Side-chain swaps in a minibinder against a Bacteroidota monooxygenase

The starting design was a 68-residue helical minibinder modelled against an antibiotic biosynthesis monooxygenase from Bacteroidota.

Target sequence: MVIRVVRMYFKEEHVEDFLKLFDETKDQIRNFEGCQHLELLQDNGQEHILTTYSYWKDLKSLDRYRHSALFMEVWSQMKKYFAAKPIAFSCTKLVEVEGQKAEPQEKA

Starting binder sequence: SSHRAMLRAVRRIRRRFDPEKYGYAFFDLFTNAFYDEFNKVADELSEAEKEAIHESYDDALAEAYASR

A model of the two together, with the target as the first chain:
Amino acid sequence: MVIRVVRMYFKEEHVEDFLKLFDETKDQIRNFEGCQHLELLQDNGQEHILTTYSYWKDLKSLDRYRHSALFMEVWSQMKKYFAAKPIAFSCTKLVEVEGQKAEPQEKA
Amino acid sequence: SSHRAMLRAVRRIRRRFDPEKYGYAFFDLFTNAFYDEFNKVADELSEAEKEAIHESYDDALAEAYASR
């Protein structure tokens, strides 16, 4: 399993344009062969900084997505919205630490 | 001009990074090198020139993938 992180710095006037693009394409990306998870994150301090966080079966699956017409169309559009160079990288999960199991709690 | 210099830089960057040599790292290496050069001149470029340079990047990326 490969974790892909793309932290993007958008022009403030283009944040809504990106959100629309993501909304229009998110299901196609999430259902692309080998995609196991997709979420969009917003920076708590700077709302124009958005991060996609996704899981892929393996490096081959992620690479197949990056060669796809879907990726090329999305990437070509969204990079026009950038104010600064994005930060992007791929990782393998080395360790996952489980929380302690909590007893079920009744809601107030 | 900064526009023509950037178009030459895209060609230079494409020659430096070969998908067969760099495998799965190619996209990030190619894209990082592009933005490192583009950001040096971005303030000197018109919107039309920026669009043309981004198109050149797209063409180089597509060509690199087709050469596999």

All structures and binding effects described here were computed, and none was tested by experiment.

The binder met the target with its second and third helices and the loop preceding them. In that loop, Tyr24 lay against target Leu59, Lys60 and Asp63 and made a backbone hydrogen bond to target Arg66. On helix 2, Phe27 nestled among target Arg66, Phe71 and Trp75, Asp28 paired with target Arg4, and Asn32, Tyr35 and Asp36 gathered around target Lys85. On helix 3, His54, Tyr57 and Asp58 surrounded target Lys79, while Leu61 and Tyr65 reached target Met72 and His67, respectively. Each variant was made from the best design so far, called the parent, and compared with it. All swaps were in the binder.

Variant 1 combined Phe27 to Leu with Asp28 to Ser, replacing the ring beside target Phe71 and Trp75 and the acid paired with target Arg4. The pair was predicted to be severely damaging. No reliable binding pose emerged. Lost aromatic packing, the lost salt bridge or both could have been responsible.

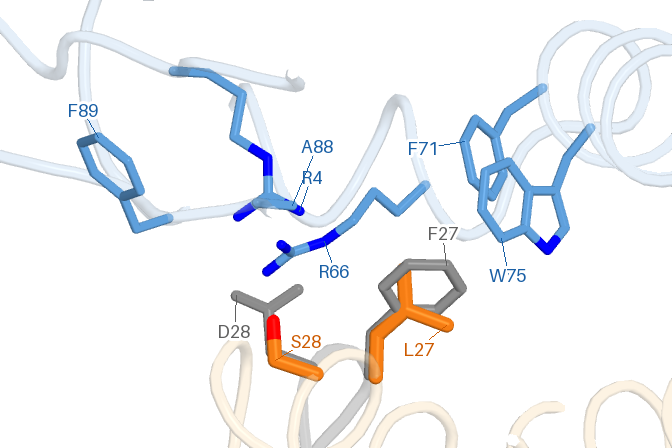
Phe27 to Leu and Asp28 to Ser laid onto the parent's pose near target Arg4, Arg66, Phe71 and Trp75, with old side chains gray, new ones orange and target residues blue. Throughout, dashed lines are the polar contacts of just the one model drawn; the discussion ignores those that don't recur across predictions.

Variant 2 changed Tyr24 to Leu, where the loop rested on target Leu59, Lys60 and Asp63. Predicted binding was much weaker, and the binder could not be placed with confidence. Leucine is hydrophobic but lacks the flat ring and hydroxyl, suggesting that greasiness alone was insufficient.

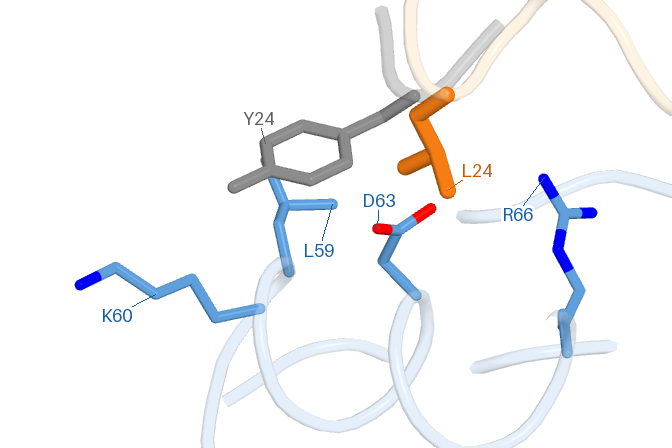
Tyr24 to Leu beside target Leu59, Lys60, Asp63 and Arg66.

Variant 3 took the same loop residue, Tyr24, to Asp. This was computed to be highly unfavorable and left the pose uncertain. A short carboxylate would probably cover target Leu59 poorly and might be repelled by target Asp63.

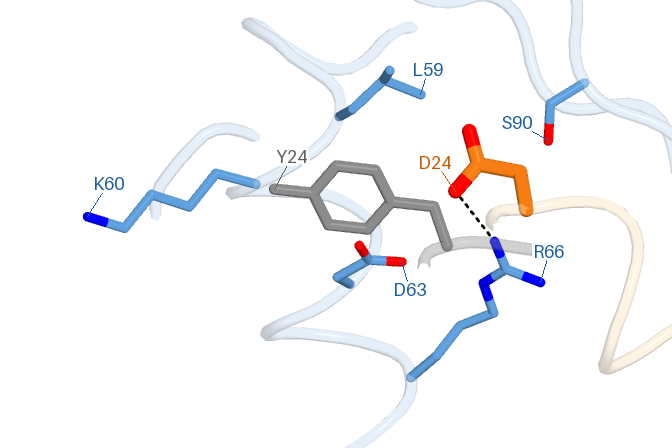
Tyr24 to Asp with target Leu59, Lys60, Asp63, Arg66 and Ser90.

Variant 4 paired Asn32 to Asp with Tyr35 to Trp. Both old residues touched target Lys85, and the tyrosine also met target Pro86. The swaps were predicted to be tolerated, with no clear gain, and were not kept. The binder adopted a different pose, in which Asp32 formed a salt bridge with target Arg66 and a hydrogen bond to target His67, while Trp35 leaned on that histidine and hydrogen-bonded to target Asp63. The result therefore said little about either swap in the original arrangement.

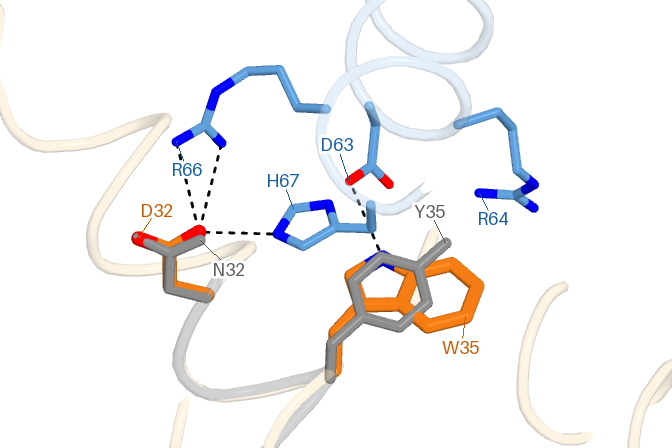
Asn32 to Asp and Tyr35 to Trp near target Asp63, Arg66 and His67, with the parent laid onto the variant's pose.

Variant 5 swapped Phe27 to Ile within the cluster of target Arg66, Phe71 and Trp75. It was expected to reduce affinity sharply. With no dependable pose to inspect, one plausible reading was that a shorter, branched side chain could not fill the space a flat ring had occupied.

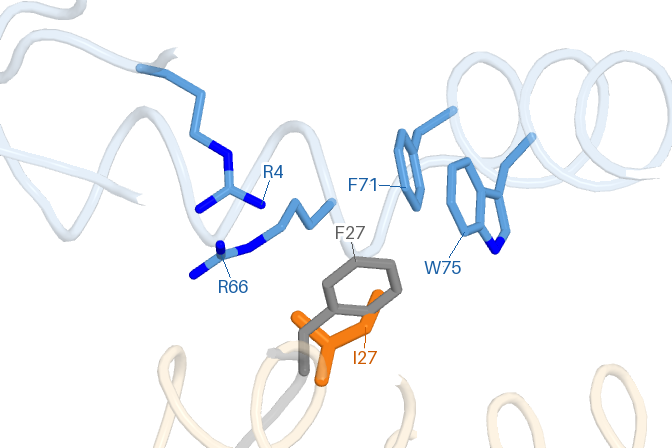
Phe27 to Ile laid onto the parent's pose, among target Arg4, Arg66, Phe71 and Trp75.

Variant 6 changed Tyr24 to Trp, altering the ring that covered target Leu59, Lys60 and Asp63. The swap was predicted to be very damaging, and no convincing complex formed. Aromatic character was apparently not enough, perhaps because the indole was too bulky or lacked the hydroxyl.

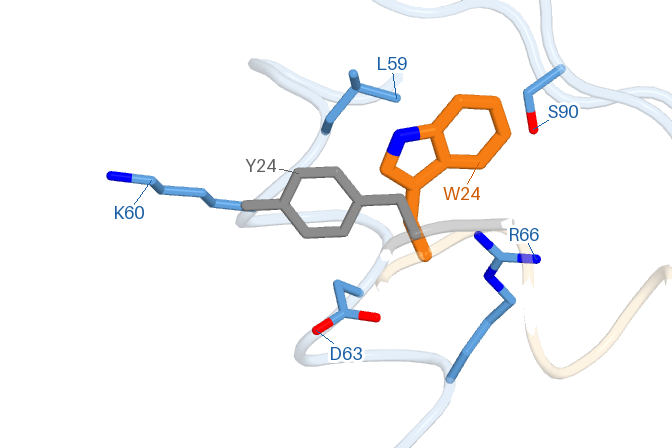
Tyr24 to Trp near target Leu59, Lys60, Asp63 and Arg66.

Variant 7 joined Tyr24 to Phe, at the same loop contact, with Asp36 to Leu, at the salt bridge to target Lys85. Predicted binding was far weaker, with no trustworthy pose. A hydroxyl and a charge had been removed together, so the loss could not be assigned to either.

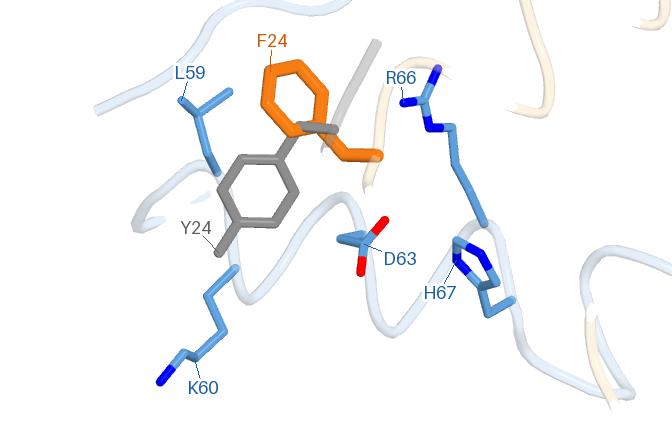
Tyr24 to Phe with target Leu59, Lys60, Asp63, Arg66 and His67.

Variant 8 changed Asn39 to Phe on helix 2, where the asparagine had only grazed target Lys85. This was expected to enhance affinity greatly, and the variant became the parent. The ring lay across target Phe82, Ala83, Ala84 and Lys85. It probably buried a largely nonpolar stretch of loop that the small amide had left uncovered.

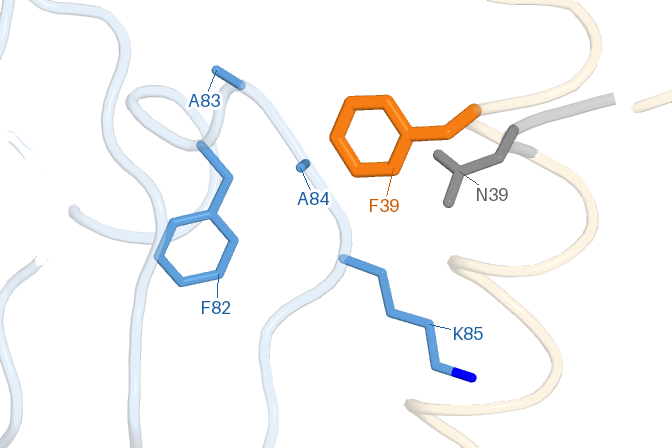
Asn39 to Phe beside target Phe82, Ala83, Ala84 and Lys85.

Variant 9 swapped Tyr57 to Trp on helix 3. The tyrosine had rested against target Trp75 and Lys79 and hydrogen-bonded to the former. The change was computed to be strongly unfavorable. Trp57 retained only the lysine contact, suggesting that tyrosine's shape and hydroxyl were what engaged the target tryptophan.

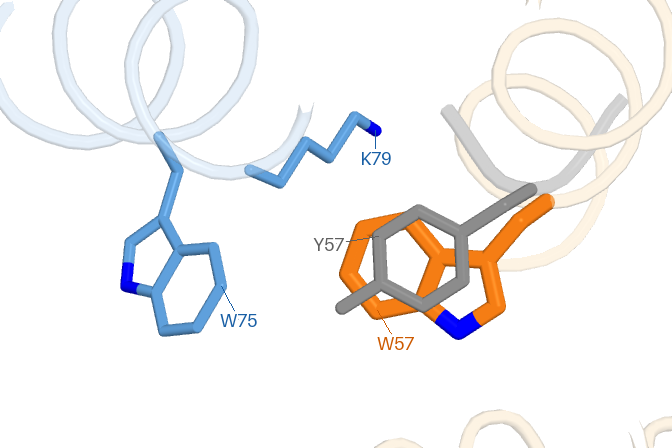
Tyr57 to Trp with target Trp75 and Lys79.

Variant 10 combined Tyr24 to Asn with Phe39 to Asp, replacing the rings on the target's Leu59 patch and its Phe82 to Lys85 loop. Predicted binding was much weaker. Asn24 kept the backbone hydrogen bond but packed only against target Leu59, and Asp39 scarcely reached target Lys85. Binder Tyr35 also lost a contact with target Phe82. Reduced packing at either site could have contributed.

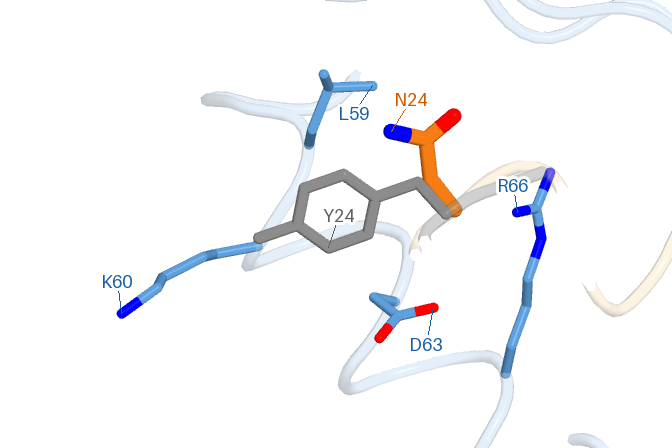
Tyr24 to Asn beside target Leu59, Lys60, Asp63 and Arg66.

Variant 11 changed Ala52 to Glu at a helix 3 position with no persistent target contact. It was predicted to be tolerated, about level with the parent, and was not carried forward. The glutamate also found no steady partner, which likely explained the indifference.

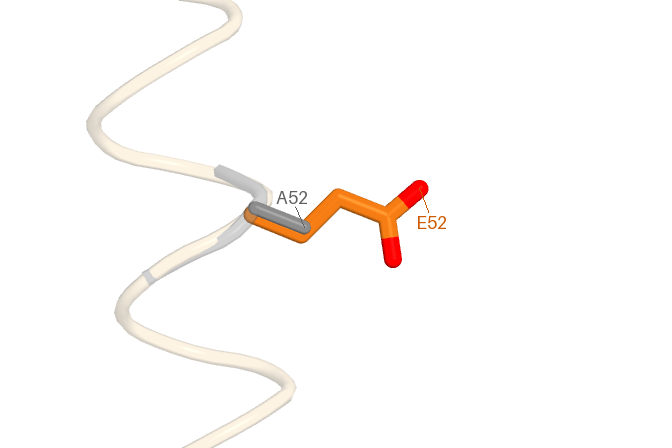
Ala52 to Glu, with no target residue near enough to draw.

Variant 12 swapped Asp36 to Glu, lengthening the acid that lay against target Lys85 and formed a salt bridge with it. This was expected to reduce affinity. Glu36 hardly touched the lysine, and binder Tyr65 lost a contact with target Met72. Since the charge was unchanged, the pairing seemed to depend on side-chain length.

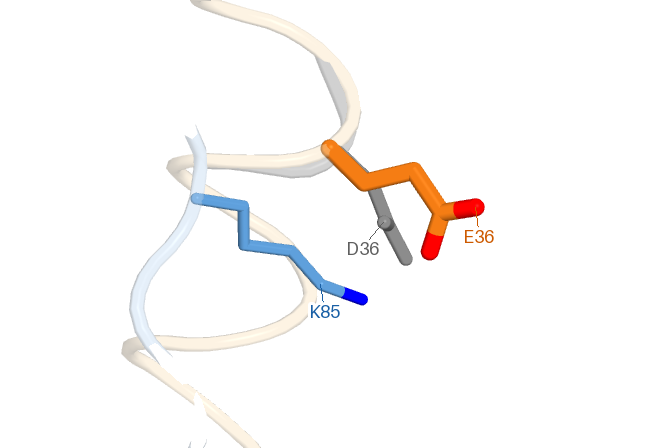
Asp36 to Glu next to target Lys85.

Variant 13 changed Phe27 to Lys, again at the site formed by target Arg66, Phe71 and Trp75. It was computed to be very unfavorable. Lys27 lay along the arginine and hydrogen-bonded to its backbone but missed both aromatic rings. Target Trp75 also lost its contact with binder Thr31 and its hydrogen bond with binder Tyr57. As with isoleucine, the likely problem was the missing ring, for which a new polar bond did not compensate.

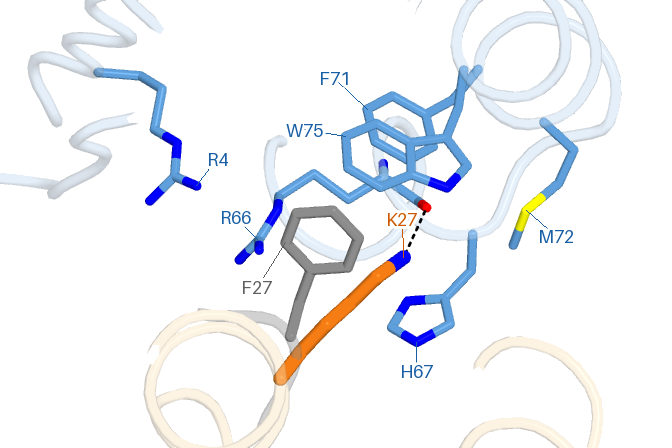
Phe27 to Lys among target Arg66, His67, Phe71 and Trp75.

Variant 14 paired Glu51 to Asp with Tyr65 to Gln on helix 3. The glutamate had no lasting target contact, while the tyrosine touched target His67 and Met72. The pair was predicted to be advantageous and became the parent. Gln65 stayed against target His67, with a backbone hydrogen bond to it and a further bond to the backbone of target Arg66. Asp51 just brushed target Lys80. The added hydrogen bonds offered a plausible reason, but neither swap was tested alone.

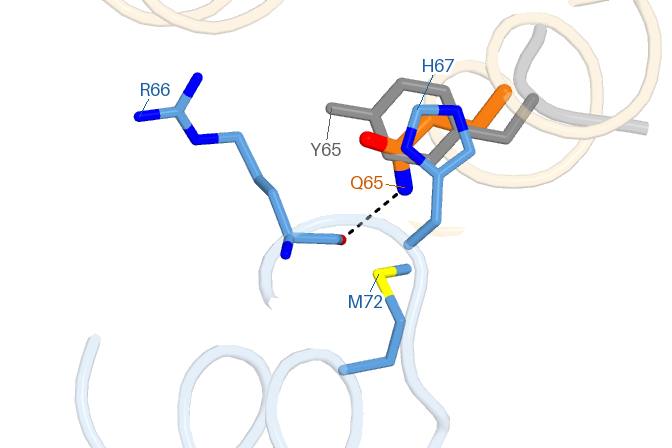
Tyr65 to Gln with target Arg66, His67 and Met72.

Variant 15 swapped Asp58 to Trp, replacing the salt-bridge partner of target Lys79. Predicted binding was far weaker. The indole reached target Phe71, Met72 and Trp75, and binder Asp51 took up a salt bridge with the lysine. However, binder Phe27 and Thr31 both lost contact with target Trp75, so the bulky ring may have gained its contacts at the expense of better ones.

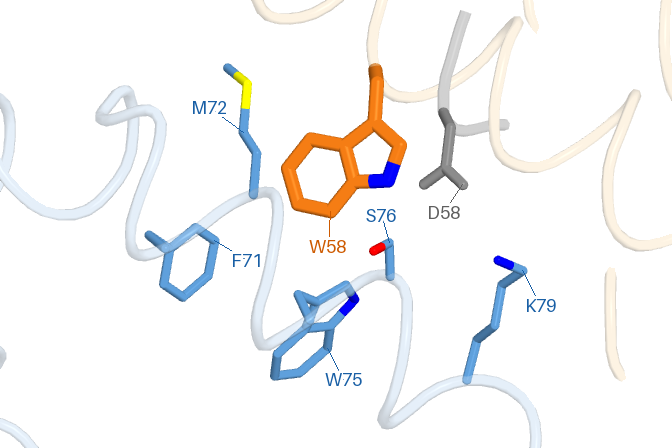
Asp58 to Trp near target Phe71, Met72, Trp75 and Lys79.

Variant 16 returned Phe39 to Asn, where the ring had spanned target Phe82 through Lys85. The reversal was predicted to be severely damaging. Asn39 made only glancing contact with target Lys85, and binder Tyr35 and Asp36 lost packing against the same loop. This agreed with variant 8 and suggested that the ring also helped seat its neighbors.

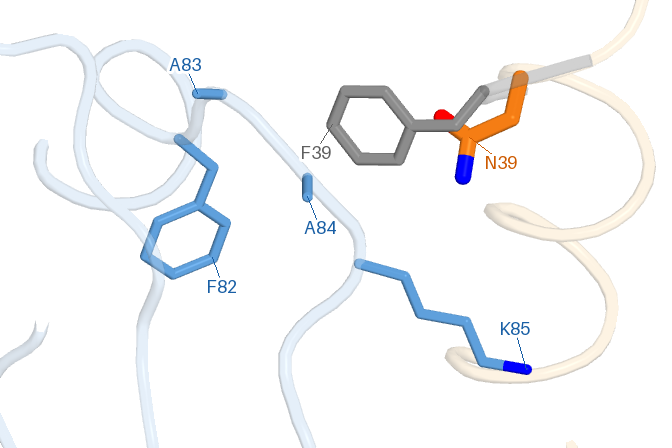
Phe39 to Asn beside target Phe82, Ala83, Ala84 and Lys85.

Variant 17 combined Phe39 to Trp, on that target loop, with Asp58 to Ala, at the salt bridge to target Lys79. It was expected to reduce affinity greatly, and no credible pose was found. An oversized ring or the missing charge could each have contributed, and the two effects could not be separated.

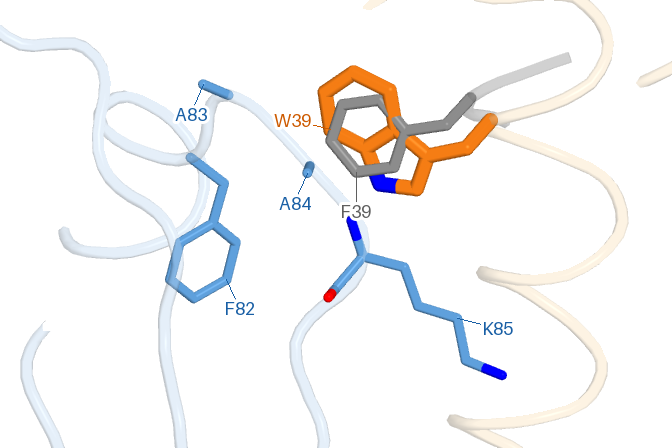
Phe39 to Trp with target Phe82, Ala83, Ala84 and Lys85.

Variant 18 changed Tyr35 to Phe. In the parent, this helix 2 tyrosine touched target Trp75, Phe82, Lys85 and Pro86. The swap was computed to be highly favorable and was kept. Phe35 held all those contacts and added target Lys79. Binder His54 gained a hydrogen bond to that lysine and packing against target Lys80, while binder Asp58 reached target Ser76. Removing the hydroxyl probably suited this mostly nonpolar site and let helix 3 settle more closely.

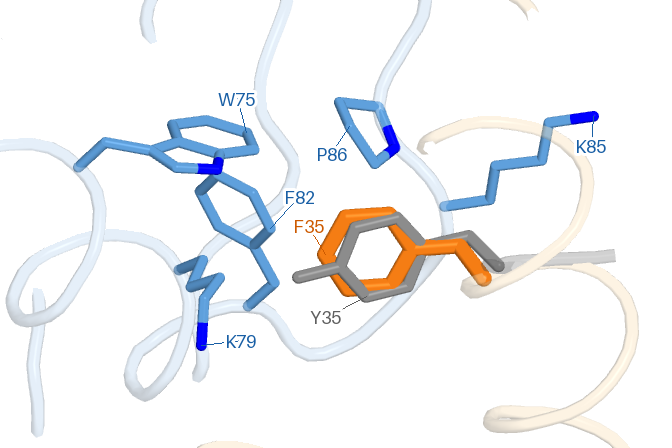
Tyr35 to Phe among target Trp75, Lys79, Phe82, Lys85 and Pro86.

Variant 19 paired His54 to Phe with Ala62 to Glu. The histidine lay against target Lys79 and Lys80 and hydrogen-bonded to the former, while the alanine only skimmed target Met72. Predicted binding was weaker. Phe54 touched both lysines without the hydrogen bond, and Glu62 rested on the methionine. Binder Phe35 lost target Lys79, and binder Asp58 lost target Ser76. The missing hydrogen bond may have mattered, as may the charge placed against a nonpolar side chain.

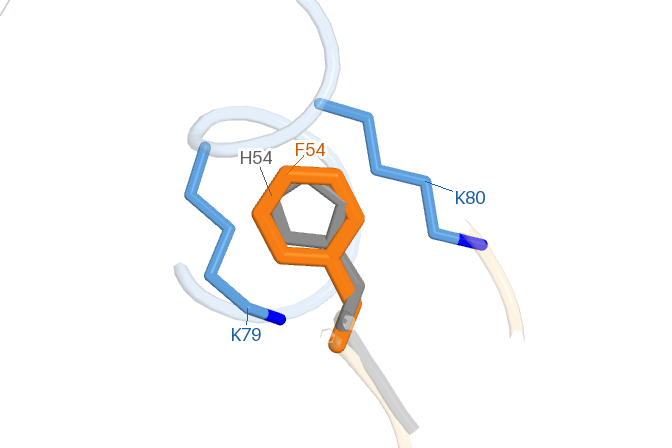
His54 to Phe beside target Lys79 and Lys80.

The best design overall was variant 18, which carried Tyr35 to Phe, Asn39 to Phe, Glu51 to Asp and Tyr65 to Gln. Its predicted binding was much stronger than that of the starting design, and its interface was modelled with confidence.

Final binder sequence: SSHRAMLRAVRRIRRRFDPEKYGYAFFDLFTNAFFDEFFKVADELSEAEKDAIHESYDDALAEAQASR

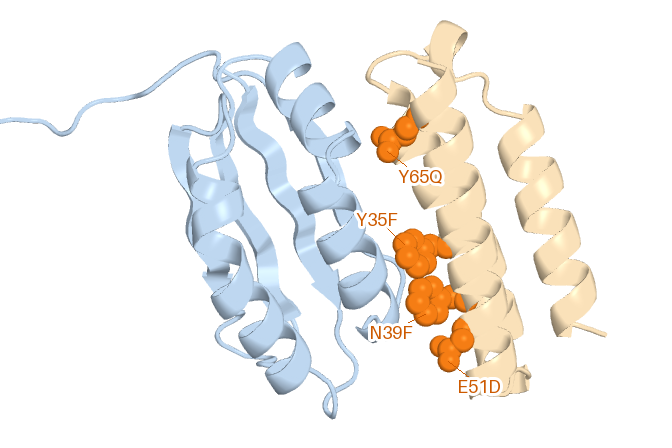
The whole final complex, with the target pale blue, the binder pale orange and side chains that differ from the start shown as orange spheres.

For this target, the predictions favored a row of closely fitted aromatic side chains on the binder. These were Tyr24 against target Leu59, Lys60 and Asp63, Phe27 against target Arg66, Phe71 and Trp75, Phe35 between target Trp75 and Pro86, and Phe39 over the target loop from Phe82 to Lys85. Tyrosine was preferred to tryptophan at binder position 57, where it hydrogen-bonded to target Trp75.

Around those rings, the favored design kept short acids facing the target's basic residues, with binder Asp28, Asp36 and Asp58 paired to target Arg4, Lys85 and Lys79, respectively. It also had hydrogen-bonding side chains in binder His54 and Gln65, although the evidence for these and for Asp28 came only from paired swaps. Binder position 52, away from the interface, accepted a charge. The predictions argued against aliphatic or charged replacements at binder positions 24 and 27, a small polar residue at 39, a longer acid at 36, and tryptophan at 24, 57 or 58.